# Tuning a nanobody against a DUF306 protein

The target is a DUF306 domain-containing protein from Verrucomicrobiota: MKTLLPLLTCAALALSLTACQTTMPARQFAEPASGWQTKTGQLAYTDGRMSLIGEVLVRYSKGGDFELTFTKAGGITLLSIRQDANFAQAEGPLARGRWSGTTAEAPARLKGWFQLRDKIVNGRRMTSIRHDAGEQSFTLRF

The starting nanobody, numbered sequentially along its chain: EVQLVESGGGLVQAGGSLRLSCVASGIDLLNNMMAWYRQPPGNERDWVATIRIGFLGYADSVKGRFTVSRDNAKNTLYLQMNSLEPEDTATYYCWDIQSNIWGQGTLVTVSS

Modelled complex:
Amino acid sequence: MKTLLPLLTCAALALSLTACQTTMPARQFAEPASGWQTKTGQLAYTDGRMSLIGEVLVRYSKGGDFELTFTKAGGITLLSIRQDANFAQAEGPLARGRWSGTTAEAPARLKGWFQLRDKIVNGRRMTSIRHDAGEQSFTLRF
Amino acid sequence: EVQLVESGGGLVQAGGSLRLSCVASGIDLLNNMMAWYRQPPGNERDWVATIRIGFLGYADSVKGRFTVSRDNAKNTLYLQMNSLEPEDTATYYCWDIQSNIWGQGTLVTVSS
């Protein structure tokens, strides 16, 4: 009797248990809830070639769910970020469109932005945050 | 002191092509992050494309059909629009993101 028969049987049962019983596709990120913290402030950004100053809106949970919106005066959003511990999504002109993936896979242009999550969540009572990531520099003031 | 003037809009049939120009003064386009936005009738402004040295991005709806370029000697930004669709009907704006200065816009109408 070949070993293929037991493997095929176990694989089929395992696939049916894991694949067919998964829930409907869930949203990748939690929706903001009343227990989330909200901070608004100003962000000064530079990457060595340009400087941008705008408004930042941040929402986060104690569990590390995170939203950041960076907006120029007049209401035009330059970057929207959604994150948790492992996954990130970015959208807007500063993201060159839309990007999503694990934070480890992030392109260089977005890594400094995604690193703000830990700085903000772990520094929830801080009114000023400074962060450098390669050529990128961030100064937030809440 | 920064001024942006768009031109080249007009009426074009679906499938056609059009090139928009944005002439800048008061800045050097080489070092600035520039964008094209469009505002369809009755809608908000939508991002179209962004360009800077080492940085080029397009909205999914225009990828493969629209091309941003610039002529640094003329301090002019271009948007080449090919395979135009009626959904591309909008007022097109250039924007200097750093100074937050917009042009007045140029109207593009795509008829079926």
């Amino acid at each position: 009797m070949k070993t293929l028969l037991p493997l095929l049987t176990c694989a089929a049962l395992a696939l049916s248990l894991t694949a067919c019983q998964t829930t409907m596709p869930a949203r990748q990120f939690a929706e903001p809830a009343s227990g989330w913290q909200t901070k608004t402030g100003q962000l000064a950004y530079t990457d060595g070639r340009m400087s941008l100053i705008g408004e930042v809106l941040v929402r986060y949970s104690k569990g590390g769910d995170f939203e950041l919106t960076f907006t120029k005066a007049g209401g035009i959003t330059l970057l929207s970020i959604r994150q948790d511990a492992n996954f990130a999504q970015a959208e807007g002109p500063l993201a060159r469109g839309r990007w999503s993936g694990t934070t480890a896979e992030a392109p260089a242009r977005l890594k400094g932005w995604f690193q703000l999550r830990d700085k903000i969540v772990n520094g929830r009572r801080m009114t000023s945050i400074r962060h450098d990531a390669g050529e990128q520099s961030f100064t937030l003031r809440f | 002191e920064v001024q942006l003037v768009e031109s080249g809009g007009g009426l074009v049939q679906a499938g056609g092509s059009l090139r928009l120009s944005c002439v800048a003064s008061g800045i050097d386009l080489l070092n600035n992050m520039m964008a094209w936005y469009r505002q369809p009738p009755g809608n908000e402004r939508d991002w179209v494309a962004t360009i800077r040295i080492g940085f080029l991005g397009y909205a999914d709806s225009v990828k493969g059909r629209f091309t941003v370029s610039r002529d640094n000697a003329k301090n002019t930004l271009y948007l080449q629009m090919n395979s135009l669709e009626p959904e591309d009907t909008a007022t097109y704006y250039c924007w200097d993101i750093q100074s937050n200065i917009w042009g007045q816009g140029t109207l593009v109408t795509v008829s079926s």

All structures and binding changes here are computed predictions, not lab measurements.

Step 1. Problem: The binder's I97, in CDR3, rests against L78 on a target strand. With the swap I97L, would the binder hold the target more firmly? Solution: No, it is predicted to hold much less firmly, so I97 stays. The variant has no reliable bound pose. Leucine matches isoleucine in size and greasiness but branches farther from the backbone, which suggests that shape matters here.

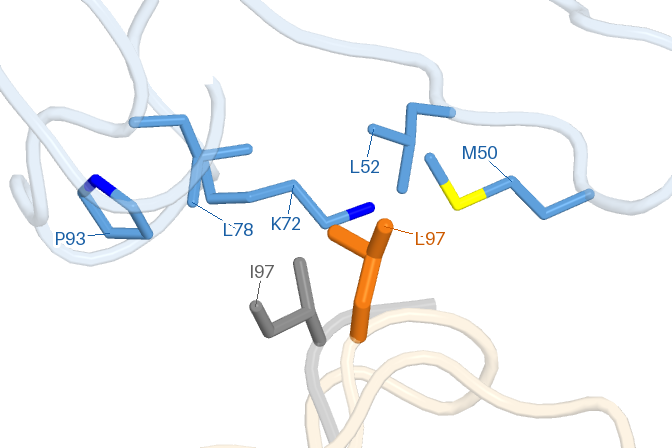
I97L overlaid on the earlier pose, with the old side chain in gray, the new one in orange, and target M50, L52, K72, L78 and P93 in blue. In every panel, a dashed line is a polar contact in that particular model; the discussion ignores those that don't recur across predictions.

Step 2. Problem: The binder's Y58, in CDR2, only grazes R96 in a target loop. True or false: Y58W makes it a weaker binder. Solution: True, predicted binding weakens, and the swap is dropped. The variant cannot be placed on the target with confidence. The larger ring may be hard to accommodate, though the contacts do not show why.

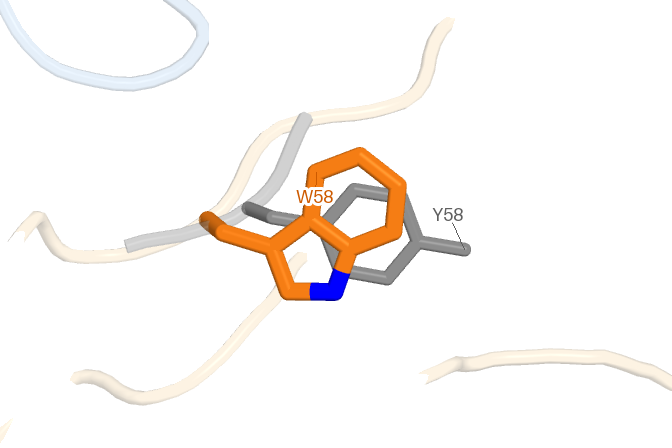
Y58W in close-up, with no target residue near enough to draw.

Step 3. Problem: Y58R puts a positive charge at the same binder position, on the fringe of target R96. Is this variant stronger or weaker than the best design so far? Solution: Neither; it is predicted to bind about equally, and Y58 stays. Arginine skims R96 just as tyrosine does, so this side chain probably contributes little directly.

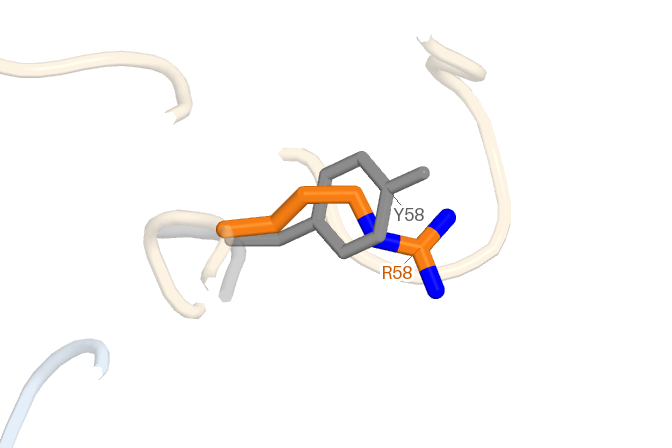
Y58R in close-up, with no target residue within drawing range.

Step 4. Problem: The binder's Q98, in CDR3, lies against M50 in a target loop. Does Q98L strengthen, weaken or preserve binding? Solution: It weakens binding, by this prediction, so Q98 remains. No dependable pose emerges. Leucine looks like a natural partner for methionine, but glutamine's polar tip may suit this position better.

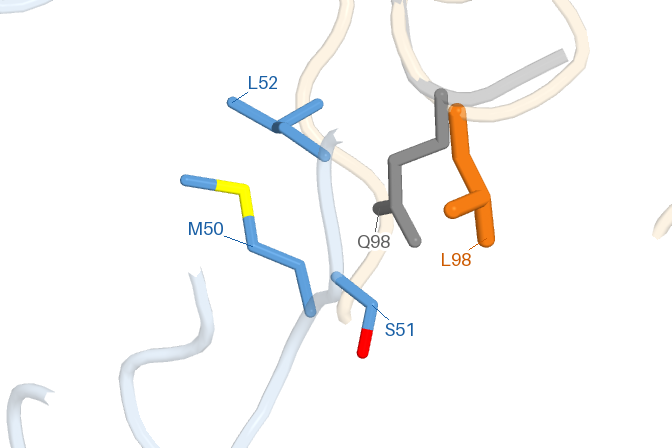
Q98L overlaid on the earlier pose, beside target M50, S51 and L52.

Step 5. Problem: The binder's R52, in CDR2, forms a salt bridge with target D47 and leans on target M50. Would R52P give a firmer hold? Solution: No, the modelled hold is less firm, and R52 is kept. The new pose is uncertain. Proline cannot pair with an acidic side chain and also constrains the backbone, and either could explain the loss.

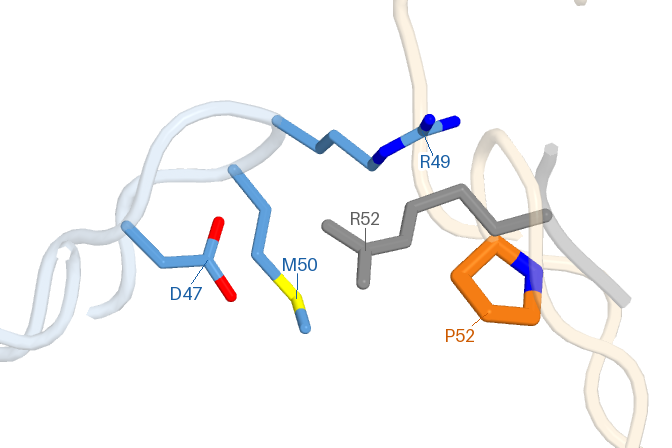
R52P with target D47, R49 and M50.

Step 6. Problem: The binder's F55, in CDR2, presses against the target's helical P93 and L94, as well as its R96. True or false: F55Q makes it a weaker binder. Solution: False, it is predicted to bind more strongly, and this becomes the best design so far. Q55 keeps only the R96 contact. The aromatic ring's packing is apparently dispensable, and a more flexible, polar side chain may sit more easily beside the arginine.

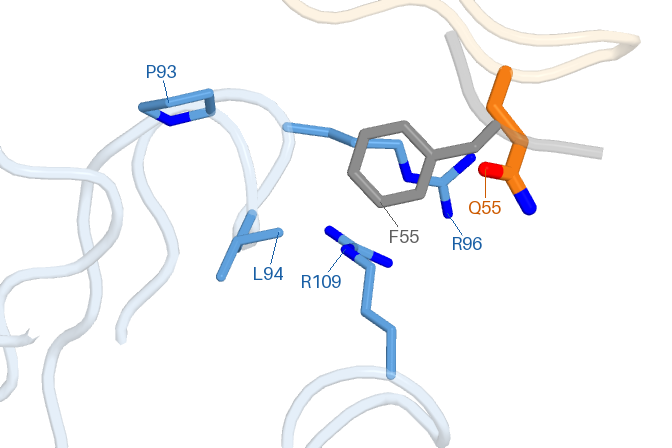
F55Q with target P93, L94, R96 and R109.

Step 7. Problem: With Q55 carried forward, the binder's T50, in CDR2, makes only glancing contact with target P93. Which better describes the T50W variant, stronger or weaker than the best design so far? Solution: Much weaker, in the prediction, so T50 stays. No convincing complex is found. A faint contact need not mean spare room, and tryptophan may simply be too large.

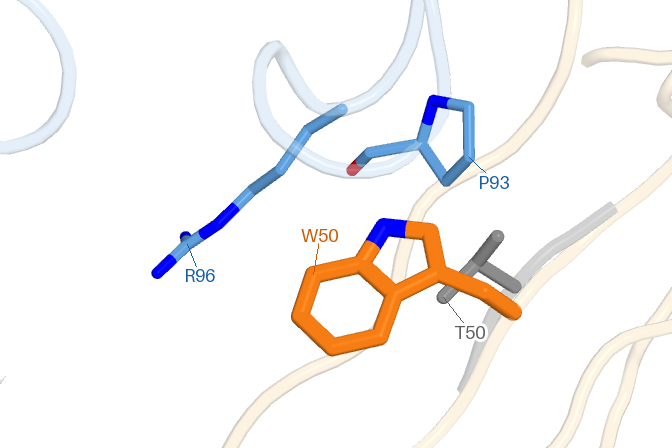
T50W with target P93 and R96.

Step 8. Problem: The binder's G57, in CDR2, just brushes target R96. What is your best estimate: does G57K strengthen, weaken or preserve binding? Solution: It greatly weakens computed binding and is discarded. Without a trustworthy pose, the cause is a guess. Lysine adds both bulk and positive charge near a positive target residue, and either could be unwelcome.

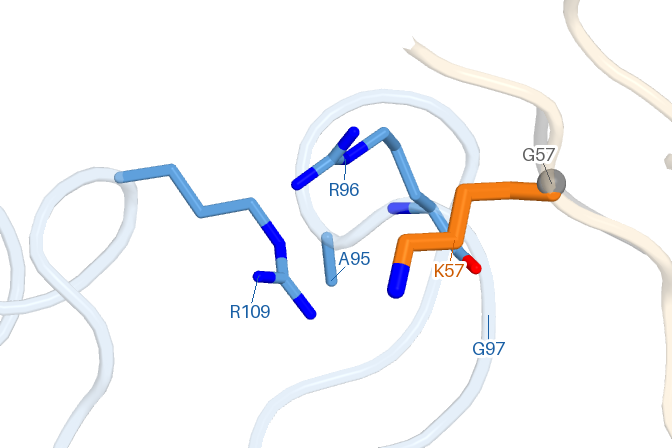
G57K overlaid on the earlier pose, beside target A95, R96, G97 and R109.

Step 9. Problem: The binder's G54, another CDR2 glycine, also scarcely reaches target R96. Would G54W make the binder grip more firmly? Solution: No, the predicted grip is far weaker, and G54 remains. The variant's placement is unreliable. Glycine permits backbone angles that other residues resist, so tryptophan may distort the loop or crowd the target.

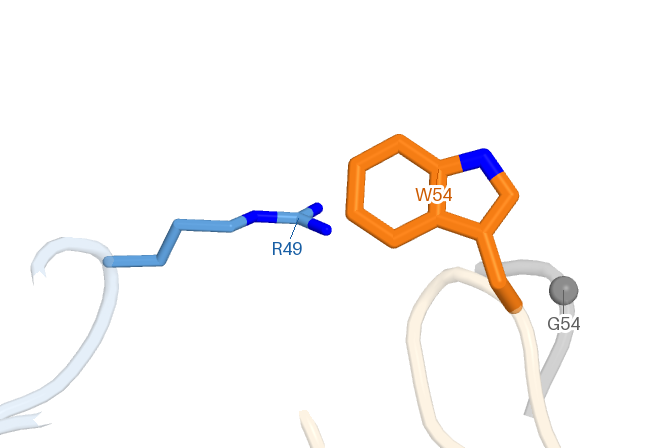
G54W overlaid on the earlier pose, beside target R49.

Step 10. Problem: Back in CDR3, the binder's I97 still sits against target L78. True or false: I97K makes it a weaker binder. Solution: True, it is predicted to be far weaker, so the swap is dropped. There is no firm pose to inspect, but burying a charge against leucine's hydrocarbon side chain is likely to be costly.

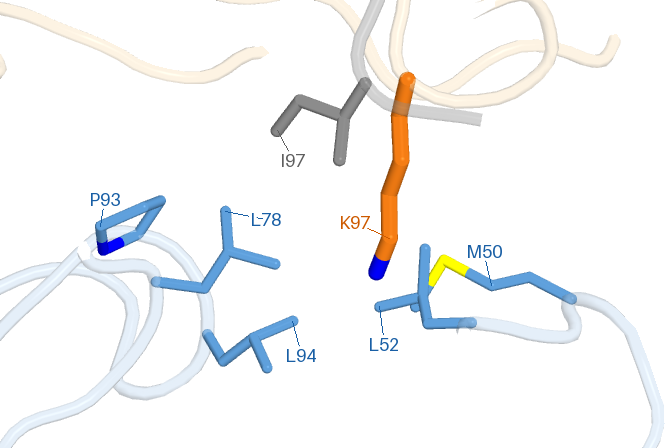
I97K overlaid on the earlier pose, among target M50, L52, L78, P93 and L94.

Step 11. Problem: I97P replaces the same binder isoleucine, next to target L78, with a compact, nonpolar ring. Is the result stronger or weaker than the best design so far? Solution: Much weaker, as modelled, and I97 stays. The bound arrangement is unresolved. Proline restricts the backbone and removes its hydrogen bond donor, which may bend CDR3 out of shape.

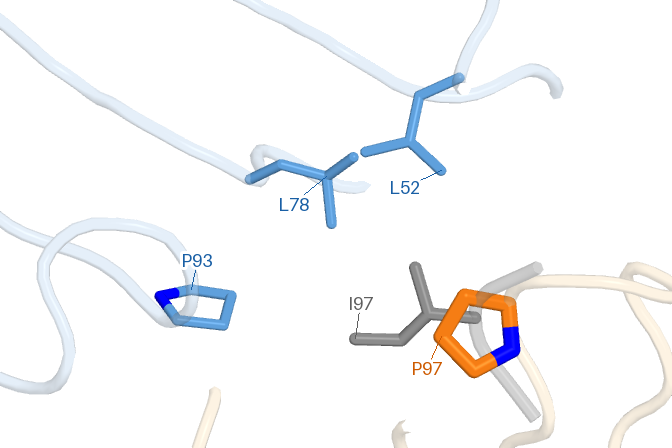
I97P overlaid on the earlier pose, beside target L52, L78 and P93.

Step 12. Problem: I97H offers target L78 a flat ring in place of the binder's isoleucine. Does that strengthen, weaken or preserve binding? Solution: It weakens binding sharply, by this prediction, and is not kept. Again, no pose can be trusted. Histidine is probably too polar, or too different in shape, for this greasy spot.

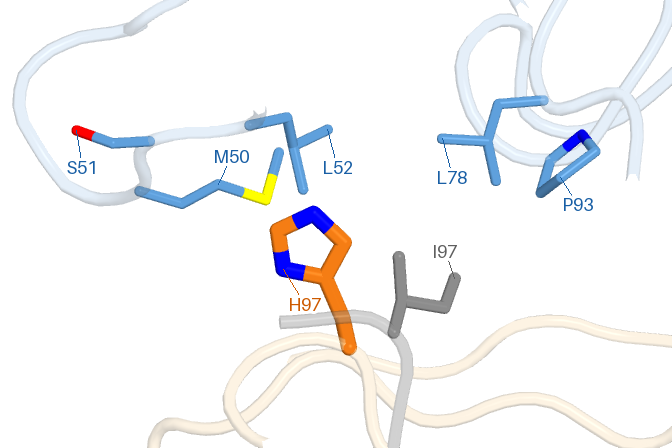
I97H overlaid on the earlier pose, among target M50, S51, L52, L78 and P93.

Step 13. Problem: I97V trims one carbon from the binder's isoleucine where it meets target L78. Would the binder hold on more firmly? Solution: Yes, it is predicted to, and V97 joins Q55 in the best design so far. Valine keeps the L78 contact. Unlike leucine, lysine, proline and histidine, it shares isoleucine's branch at the first side-chain carbon. The site seems to favor this beta-branched, nonpolar shape, with the smaller version fitting better.

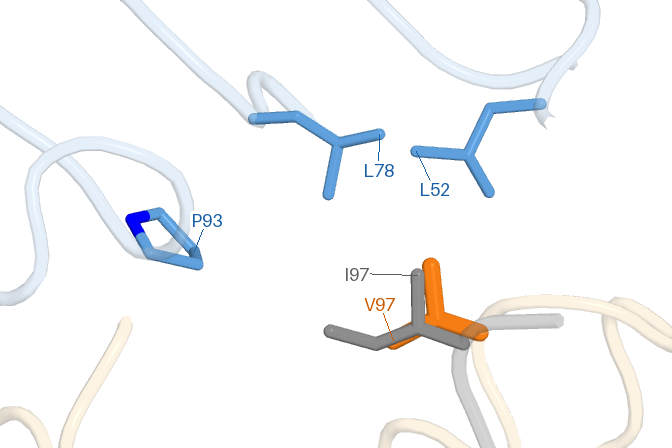
I97V with target L52, L78 and P93.

Step 14. Problem: The binder's W95, in CDR3, spreads across the target's strand residues K72, I76 and L78. True or false: W95M makes it a weaker binder. Solution: False; predicted binding hardly shifts, and W95 is retained. Methionine makes no consistent contact with the target, so the contacts do not explain why the swap is tolerated.

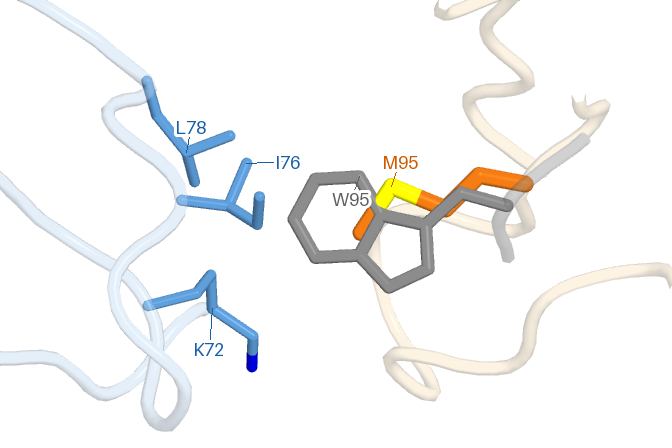
W95M with target K72, I76 and L78.

Step 15. Problem: The binder's Q55 rests on target R96, and Q55G removes its side chain altogether. Is this variant stronger or weaker than the best design so far? Solution: Stronger, in the prediction, and G55 is kept. Glycine hardly meets R96, but the neighboring binder residue G54 gains a backbone hydrogen bond to it. A close approach between two positive charges, binder R52 and target R49, also disappears. Glycine probably lets CDR2 settle into a more favorable shape.

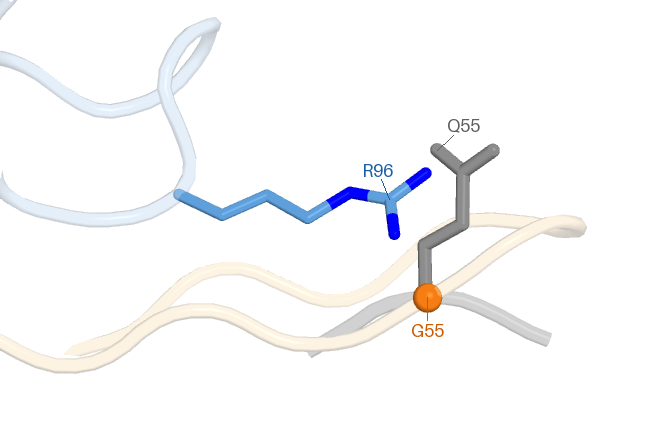
Q55G with target R96.

The best design overall carries F55G and I97V relative to the start: EVQLVESGGGLVQAGGSLRLSCVASGIDLLNNMMAWYRQPPGNERDWVATIRIGGLGYADSVKGRFTVSRDNAKNTLYLQMNSLEPEDTATYYCWDVQSNIWGQGTLVTVSS

It is predicted to bind far more strongly than the starting nanobody, although confidence in its modelled interface is only moderate.

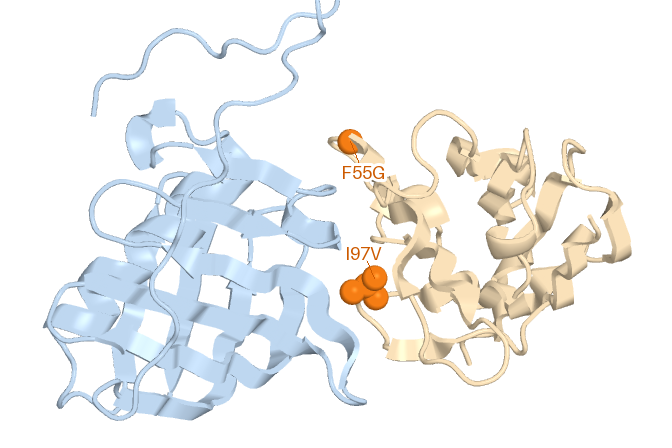
The whole final complex, with the target in pale blue, the binder in pale orange, and the changes F55G and I97V as orange spheres.

So what does this target want from a binder? Against target L78, the predictions favor a small, nonpolar, beta-branched residue at binder position 97. Valine does best and isoleucine next, while leucine, lysine, proline and histidine are all worth avoiding. At the target loop holding D47 and M50, they favor the binder's salt-bridging R52 over proline and its Q98 over leucine.

Around target R96, the predictions favor a trim, flexible CDR2. At binder position 55, glycine beats glutamine, which beats phenylalanine, even though side-chain packing falls along the way. The binder's T50, G54 and G57 look best left small, since tryptophan at 50 or 54 and lysine at 57 each cost a great deal. Position 58 accepts tyrosine or arginine more readily than tryptophan.

The rest of the modelled interface is largely packing. The binder's Y37 and W102 meet target I76, its M33 meets target M50, P93 and L94, its W47 lies along target G92, P93, R96 and G97, and its I53 touches target R49. Binder N100 rests on target K72 and hydrogen bonds to the backbone of A73, while binder D60 forms a salt bridge with target R98. None of these binder positions is varied here, so their importance is unknown. The binder's W95 is a reason for caution: it looks well anchored, yet methionine replaces it with little predicted change.